The nanobody covers a largely hydrophobic surface of an exonuclease domain-containing protein from Onchocercidae. Phenylalanines and leucines from the target's strands, loops and a helix form a patch, with aspartates along one edge.

Target sequence: MQTVDRDVFTINKQDFDYFLVLDFEATCEEGIKIMPHQEIIEFPVIQLSGKNLEEVGRFHRYVRPTERPILTSFCTDLTGIVQETVESQASLPEVLDAFDKWLLDLNLINTDHSMKSLFTFITSGDWDLGVLLPSEANYRNLELPEQAF

Starting nanobody: DVQLVESGGGLVQAGGSLRVSCAASGRVYLINTMGWFRQAPGKEREFVAAIEMAVGRTYYADSVKGRFTISRDSAKNTVYLQMNSLKPEDTAVYYCAAKLVFNFGEPYEEDAYGYWGQGTQVTVSS

Predicted starting complex, target first:
Amino acid sequence: MQTVDRDVFTINKQDFDYFLVLDFEATCEEGIKIMPHQEIIEFPVIQLSGKNLEEVGRFHRYVRPTERPILTSFCTDLTGIVQETVESQASLPEVLDAFDKWLLDLNLINTDHSMKSLFTFITSGDWDLGVLLPSEANYRNLELPEQAF
Amino acid sequence: DVQLVESGGGLVQAGGSLRVSCAASGRVYLINTMGWFRQAPGKEREFVAAIEMAVGRTYYADSVKGRFTISRDSAKNTVYLQMNSLKPEDTAVYYCAAKLVFNFGEPYEEDAYGYWGQGTQVTVSS
Repeated sequence: MQTVDRDVFTINKQDFDYFLVLDFEATCEEGIKIMPHQEIIEFPVIQLSGKNLEEVGRFHRYVRPTERPILTSFCTDLTGIVQETVESQASLPEVLDAFDKWLLDLNLINTDHSMKSLFTFITSGDWDLGVLLPSEANYRNLELPEQAF
Repeated sequence: DVQLVESGGGLVQAGGSLRVSCAASGRVYLINTMGWFRQAPGKEREFVAAIEMAVGRTYYADSVKGRFTISRDSAKNTVYLQMNSLKPEDTAVYYCAAKLVFNFGEPYEEDAYGYWGQGTQVTVSS
């Protein structure tokens, strides 16, 4: 495909105070790779120090889906998340409010939601693509965040 | 809970230049990618350019590559689209959009963007 061009930039971990590694789970249906109404059902975040890439904090919540509140059996088989786990949980807006408080308590954001510390989100897949490290050799020695969840 | 406000649109002669801006507010820490789309009268809205806020990786539609430059000012949560060598076919409403960390899809896909601005008119006269 020749319609999109990308500039490639190397992230220098010395430029970020923290990385927030996230590996969301969402509602899913068999045979559909991306659902039109996909909703978050698990919101796990690991805070890594930008200095040494060690875990320094963690935020984890399950999320009650509201648009399609009943999980398919396929979704439960794939994610390991059963209906009972999400049924009594807060919805995404409420979970984001709790996440805001967590970030505030850690001095990562200001009360107006602007960033106070320099941090960025990284998905578990982005970890393998070497987004964080200044040299390729260092990518291979880091464990993937999903082992910590 | 992200709000986007475009500015800088206007009328410009063919061959001229214009810079449009988009300021983000609200839960700006959730923004993964900021993008520009445009819609000419009677046409489908189309991708123009996008920038990943953390790494600065950029994406351009073929029709604007080499003429348009997207950039960001992370301190102000603002993105810019510098449009050079403008042509009458660039006339459109330009929309700013934000793709959040939990939105699915590629930076060039309209459906990947969860929040949209009101748009700013760019008119290129011949």

All structures and binding effects described here are inferred by computation, not measured. Residues are numbered sequentially along each chain, without an antibody numbering scheme. Each step makes substitutions in the nanobody's parent sequence, the best design so far, and is judged against it.

The first step combines R27→V, T58→N and Y59→D. In CDR1, R27 forms salt bridges with target D97 and D100, while in CDR2, T58 and Y59 hydrogen-bond to target D7 and R6, respectively. Predicted binding is reduced. The nanobody shifts, and D59 pairs with target R6, but V27 has no stable partner and N58 only grazes the surface. The lost salt bridges may contribute, although the substitutions cannot be judged separately.

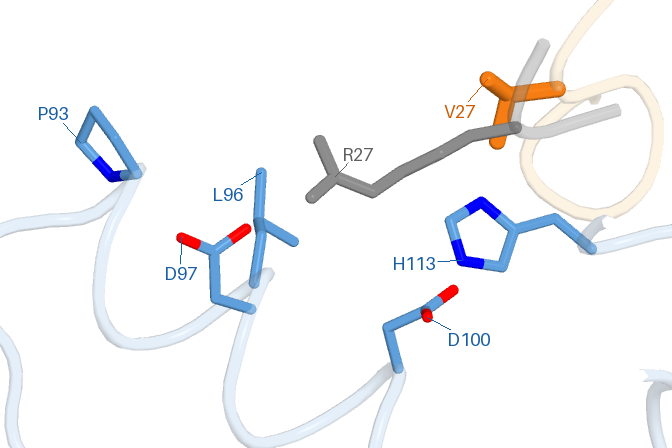
R27→V, with the old side chain in gray, the new one in orange, and target residues including D97 and D100 in blue. Here and below, any dashes link polar atoms that lie close in one sampled model; the description keeps to bonds found in a majority of the models.

Next comes Y29→W. This CDR1 tyrosine lies among target F99, L103, I109, H113, F119 and F121 and hydrogen-bonds to target D100. The modelled interface deteriorates. Tryptophan keeps the hydrogen bond but loses target H113 and F119, and the nanobody's R27 loses its salt bridge to target D100. The larger ring probably fits less comfortably.

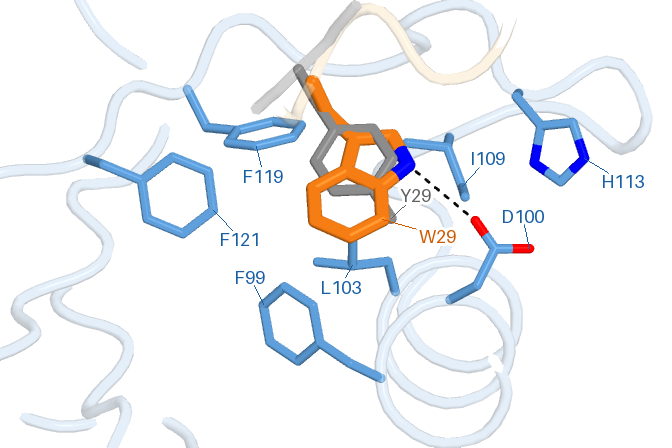
Y29→W among target F99, D100, L103, I109 and F121.

Y29→H puts a smaller ring in the same hydrophobic pocket. Predicted binding is essentially unchanged, and the parent sequence keeps tyrosine. Histidine retains the hydrogen bond and touches target I109 and H113, while the nanobody's L30 gains target F99, which may offset the lost packing.

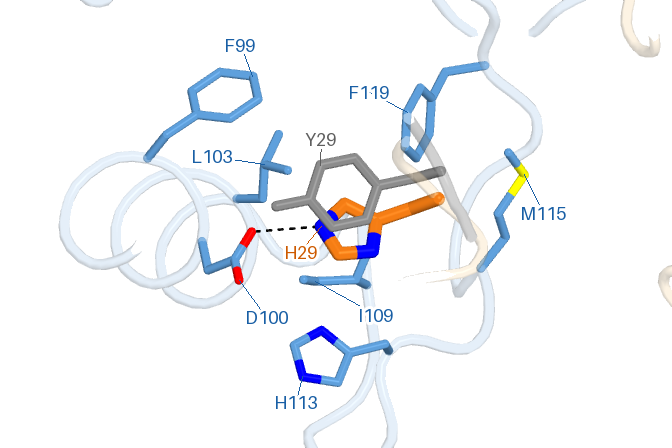
Y29→H beside target D100, I109 and H113.

G26→S, V55→I and G56→Y are made together. V55 rests against target I11, G26 skims target D112 and H113, and G56 skims target F9. Predicted binding is reduced. In a shifted pose, I55 meets target F9, but S26 and Y56 find little to hold. Replacing the glycines may restrict the loops for little return.

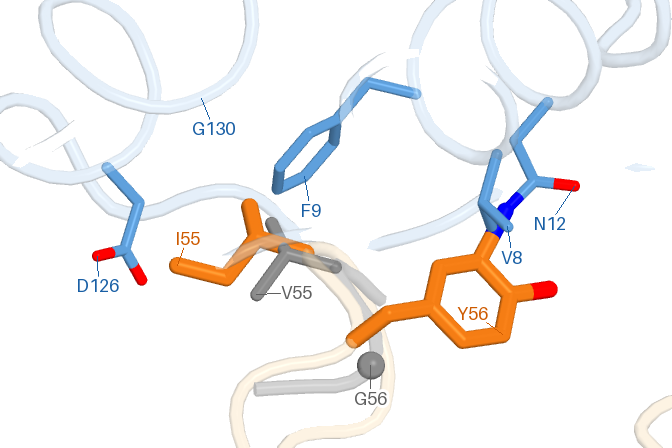
V55→I and G56→Y near target V8 and F9, with the old binder superimposed on the new pose.

A54→N changes a CDR2 alanine that sits against T120 on a target strand. The modelled interface improves, and N54 enters the parent sequence. Its amide hydrogen-bonds to that threonine, which a methyl group cannot do, and this is the likely source of the gain. The nanobody's L30 also picks up target L96.

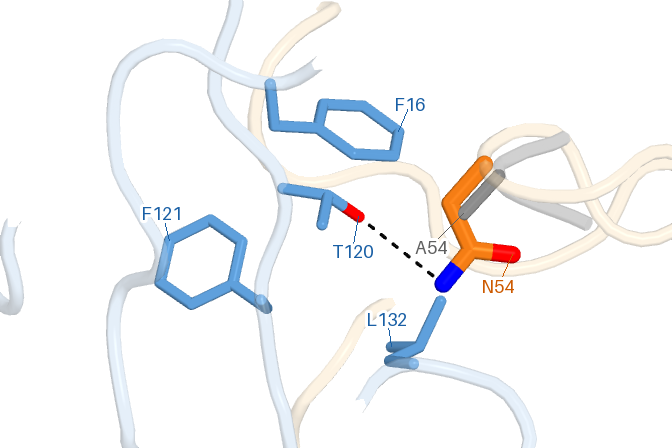
A54→N with target F16, T120, F121 and L132.

The next step joins R27→F, N54→D and F102→P. R27 and N54 supply the salt bridges and hydrogen bond already described, and F102, in CDR3, nestles against target F24, I40, L92 and L96. Predicted binding is greatly reduced. The nanobody can no longer be placed reliably, so contacts offer no explanation. Losing a positive charge, adding a negative one and putting proline in CDR3 could each contribute.

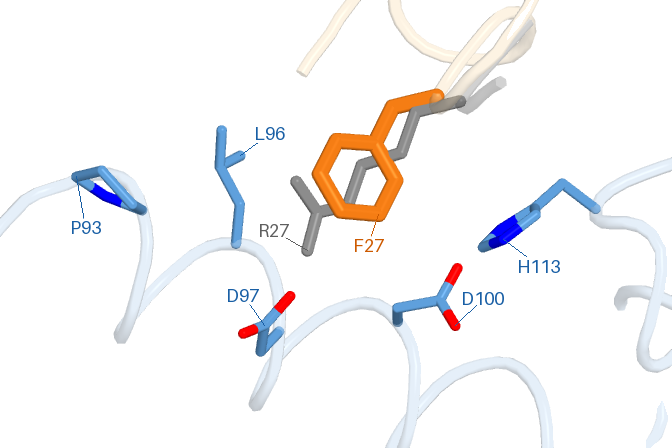
R27→F with target L96, D97, D100 and H113.

V101→G removes a CDR3 side chain that leans on target L22 and F121. The modelled interface deteriorates sharply. Glycine only brushes target L22 and F24, and a new hydrogen bond from the nanobody's N54 to the target F121 backbone does not compensate. Valine probably both fills hydrophobic space and steadies the loop.

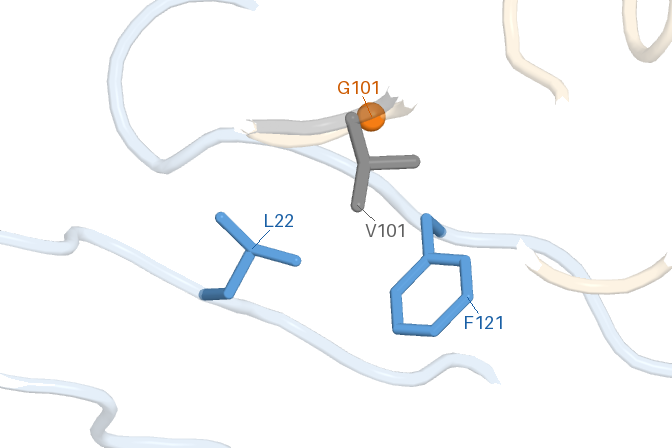
V101→G beside target L22 and F121.

R57→V, F102→L and Y108→P follow. R57 contacts target D7 and F9, F102 occupies the patch around target F24, and Y108 touches target V4. Predicted binding is about the same, and none is kept. The pose shifts, and L102 lies against target F24, I40, F43 and L96, while V57 and P108 make no lasting contact. This suggests that contacts near the target's N-terminus are dispensable.

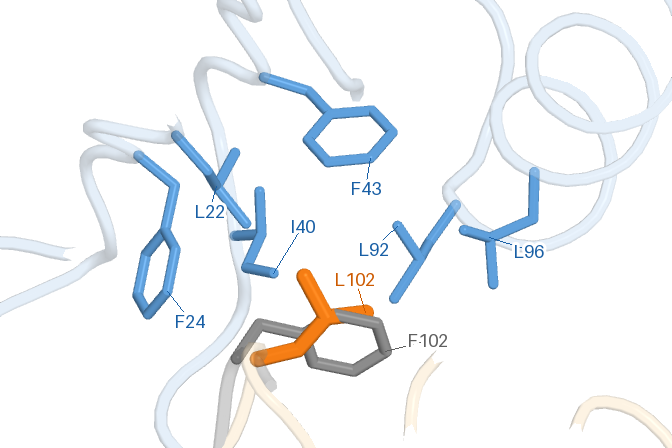
F102→L among target F24, I40, F43 and L96.

Y29→G removes the ring that lies by target F99 and L103, along with its hydrogen bond to target D100. Predicted binding is greatly reduced, and no reliable pose emerges. Since histidine is tolerated here, an emptied pocket and a looser backbone are plausible causes.

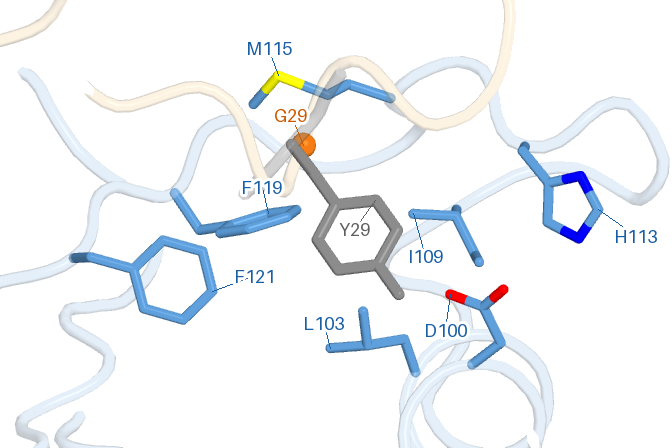
Y29→G with target D100, L103, I109 and F121.

Y29→W is then tried in that pocket with N54 present in the parent sequence. The modelled interface deteriorates. Tryptophan keeps the hydrogen bond and most of the packing, but the nanobody's L30 loses target L96 and F121. As before, the extra bulk seems to unsettle a neighbour.

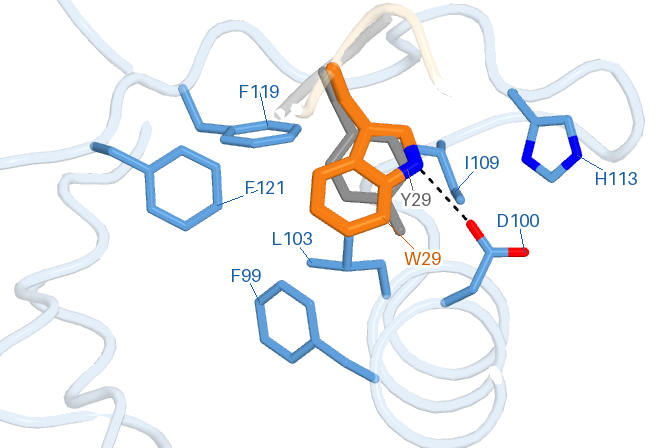
Y29→W with target F99, D100, F119 and F121.

R27→H alters only the arginine, which pairs with target D97 and D100 and lies along target L96 and H113. Predicted binding is reduced. The new side chain reaches only target H113. Shorter and mostly uncharged, histidine appears to be a poor partner for the acidic helix.

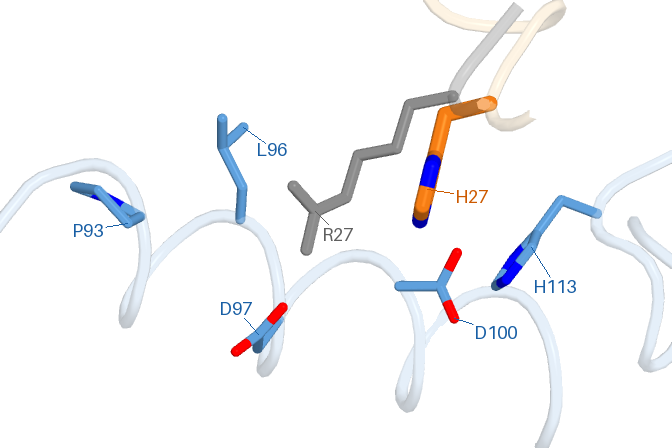
R27→H near target D97, D100 and H113.

Y59→Q replaces a CDR2 ring resting on target V4 and R6. Predicted binding is effectively unchanged, so the parent sequence stands. Glutamine makes no persistent contact, again suggesting that this end of the target contributes little.

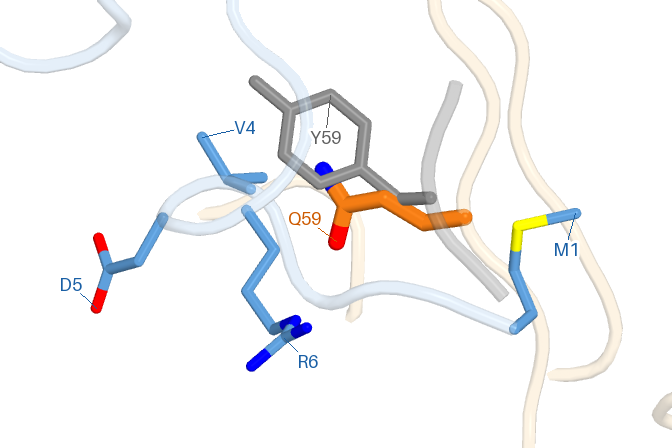
Y59→Q near target V4, D5 and R6.

Y29→R, V55→Y and Y108→I span all three CDRs. Y29 fills its pocket, V55 now touches target V131 and L132, and Y108 meets target V4. The modelled interface deteriorates severely, leaving no trustworthy pose to inspect. A charge in the hydrophobic pocket is one possible cause, but its effect is not isolated.

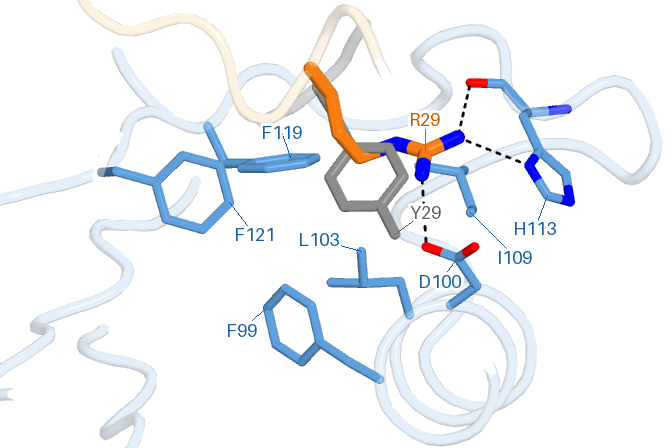
Y29→R with target F99, D100, L103 and I109.

Another step combines G26→T, V28→T and F102→L. G26 and V28 lightly touch the target loop around H113, while F102 sits against target F24, I40, L92 and L96. Predicted binding is reduced. Neither threonine gains a firm contact, L102 trades target F24 and L92 for F43, and the nanobody's R27 and L30 both lose target L96. The cost may be spread over both nanobody loops.

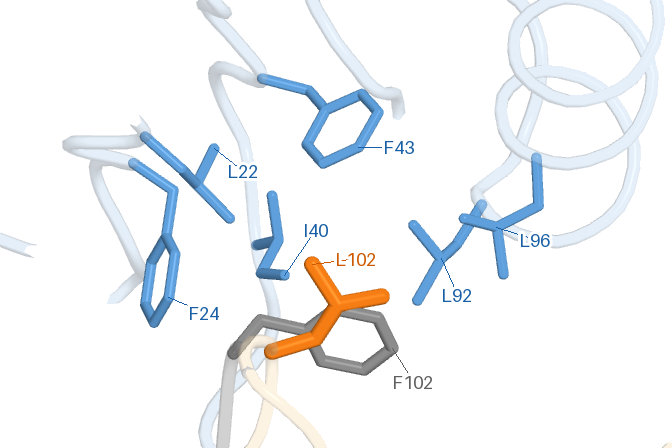
F102→L with target F24, I40, F43, L92 and L96.

V28→T, V55→I and F102→W are tried together. V28 grazes target H113, V55 contacts target V131 and L132, and F102 occupies its hydrophobic patch. Predicted binding is improved, and all three join the parent sequence. T28 hydrogen-bonds to the backbone of target H113, as does the backbone of the nanobody's Y29. I55 meets target I11, and W102 spreads over target F24, I40, F43 and L96. Backbone pairing and a broader ring may both help, but no single substitution can be credited.

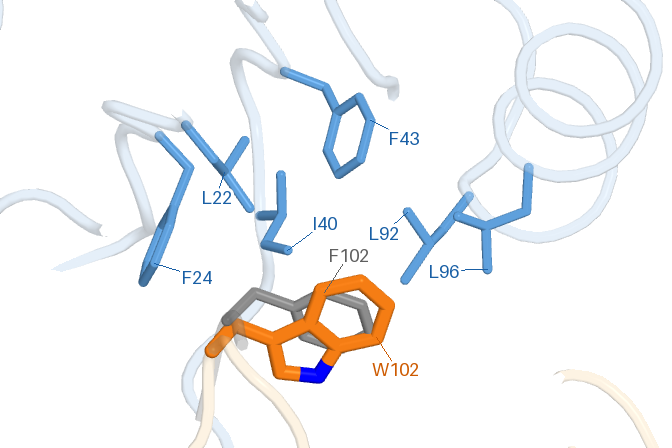
F102→W among target F24, I40, F43 and L96.

T28→S, Y29→P and F104→L alter the two residues bonded to the target H113 backbone, plus a CDR3 ring touching target F24. The modelled interface deteriorates. The nanobody shifts, S28 disengages, P29 lies against target H113 to M115, and L104 moves to target Q38 to I40. Proline has neither a backbone NH nor a hydroxyl, which probably accounts for part of the loss.

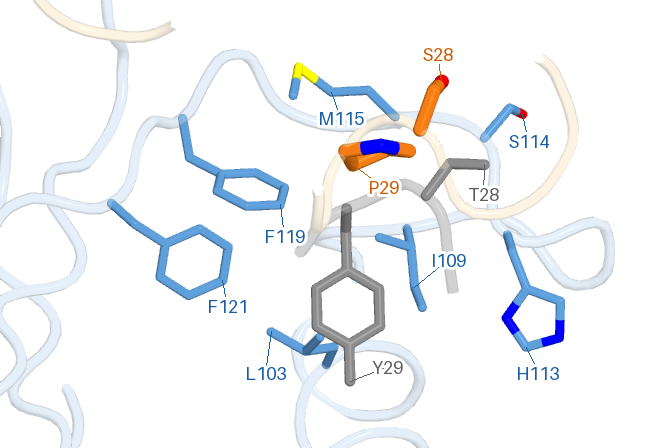
Y29→P and T28→S near target H113, S114 and M115.

The best design overall carries V28→T, A54→N, V55→I and F102→W. Its predicted binding is greatly improved over the start, although the interface is modelled with only moderate confidence.

Final nanobody: DVQLVESGGGLVQAGGSLRVSCAASGRTYLINTMGWFRQAPGKEREFVAAIEMNIGRTYYADSVKGRFTISRDSAKNTVYLQMNSLKPEDTAVYYCAAKLVWNFGEPYEEDAYGYWGQGTQVTVSS

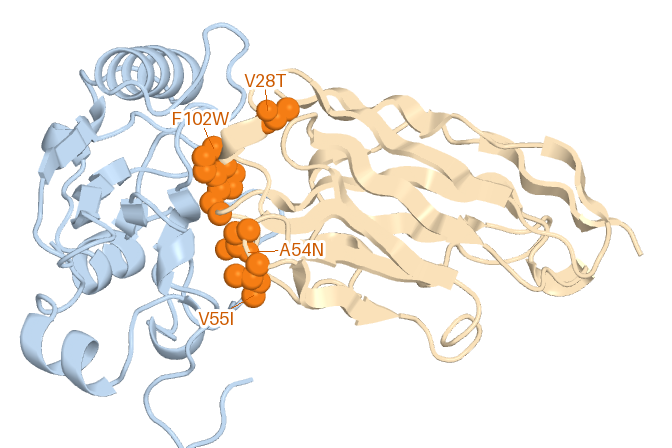
The whole final complex, with the target in pale blue, the nanobody in pale orange and the side chains that differ from the start as orange spheres.

The predictions favor a binder that holds this target mainly through CDR1 and CDR3. Position 27 calls for a long, positive side chain facing target D97 and D100. Position 29 suits a moderately sized ring, tyrosine or histidine, that can hydrogen-bond to target D100. In CDR3, the models favor valine at 101 against target F121 and a sizeable hydrophobic residue at 102, with tryptophan appearing in the best combination alongside T28 and I55. In CDR2, asparagine at 54 adds a useful hydrogen bond to target T120, whereas binder positions 57, 59 and 108 seem to matter less. The substitutions to avoid, on these predictions, are glycine at 29 or 101, tryptophan at 29, and those that remove the positive charge at 27.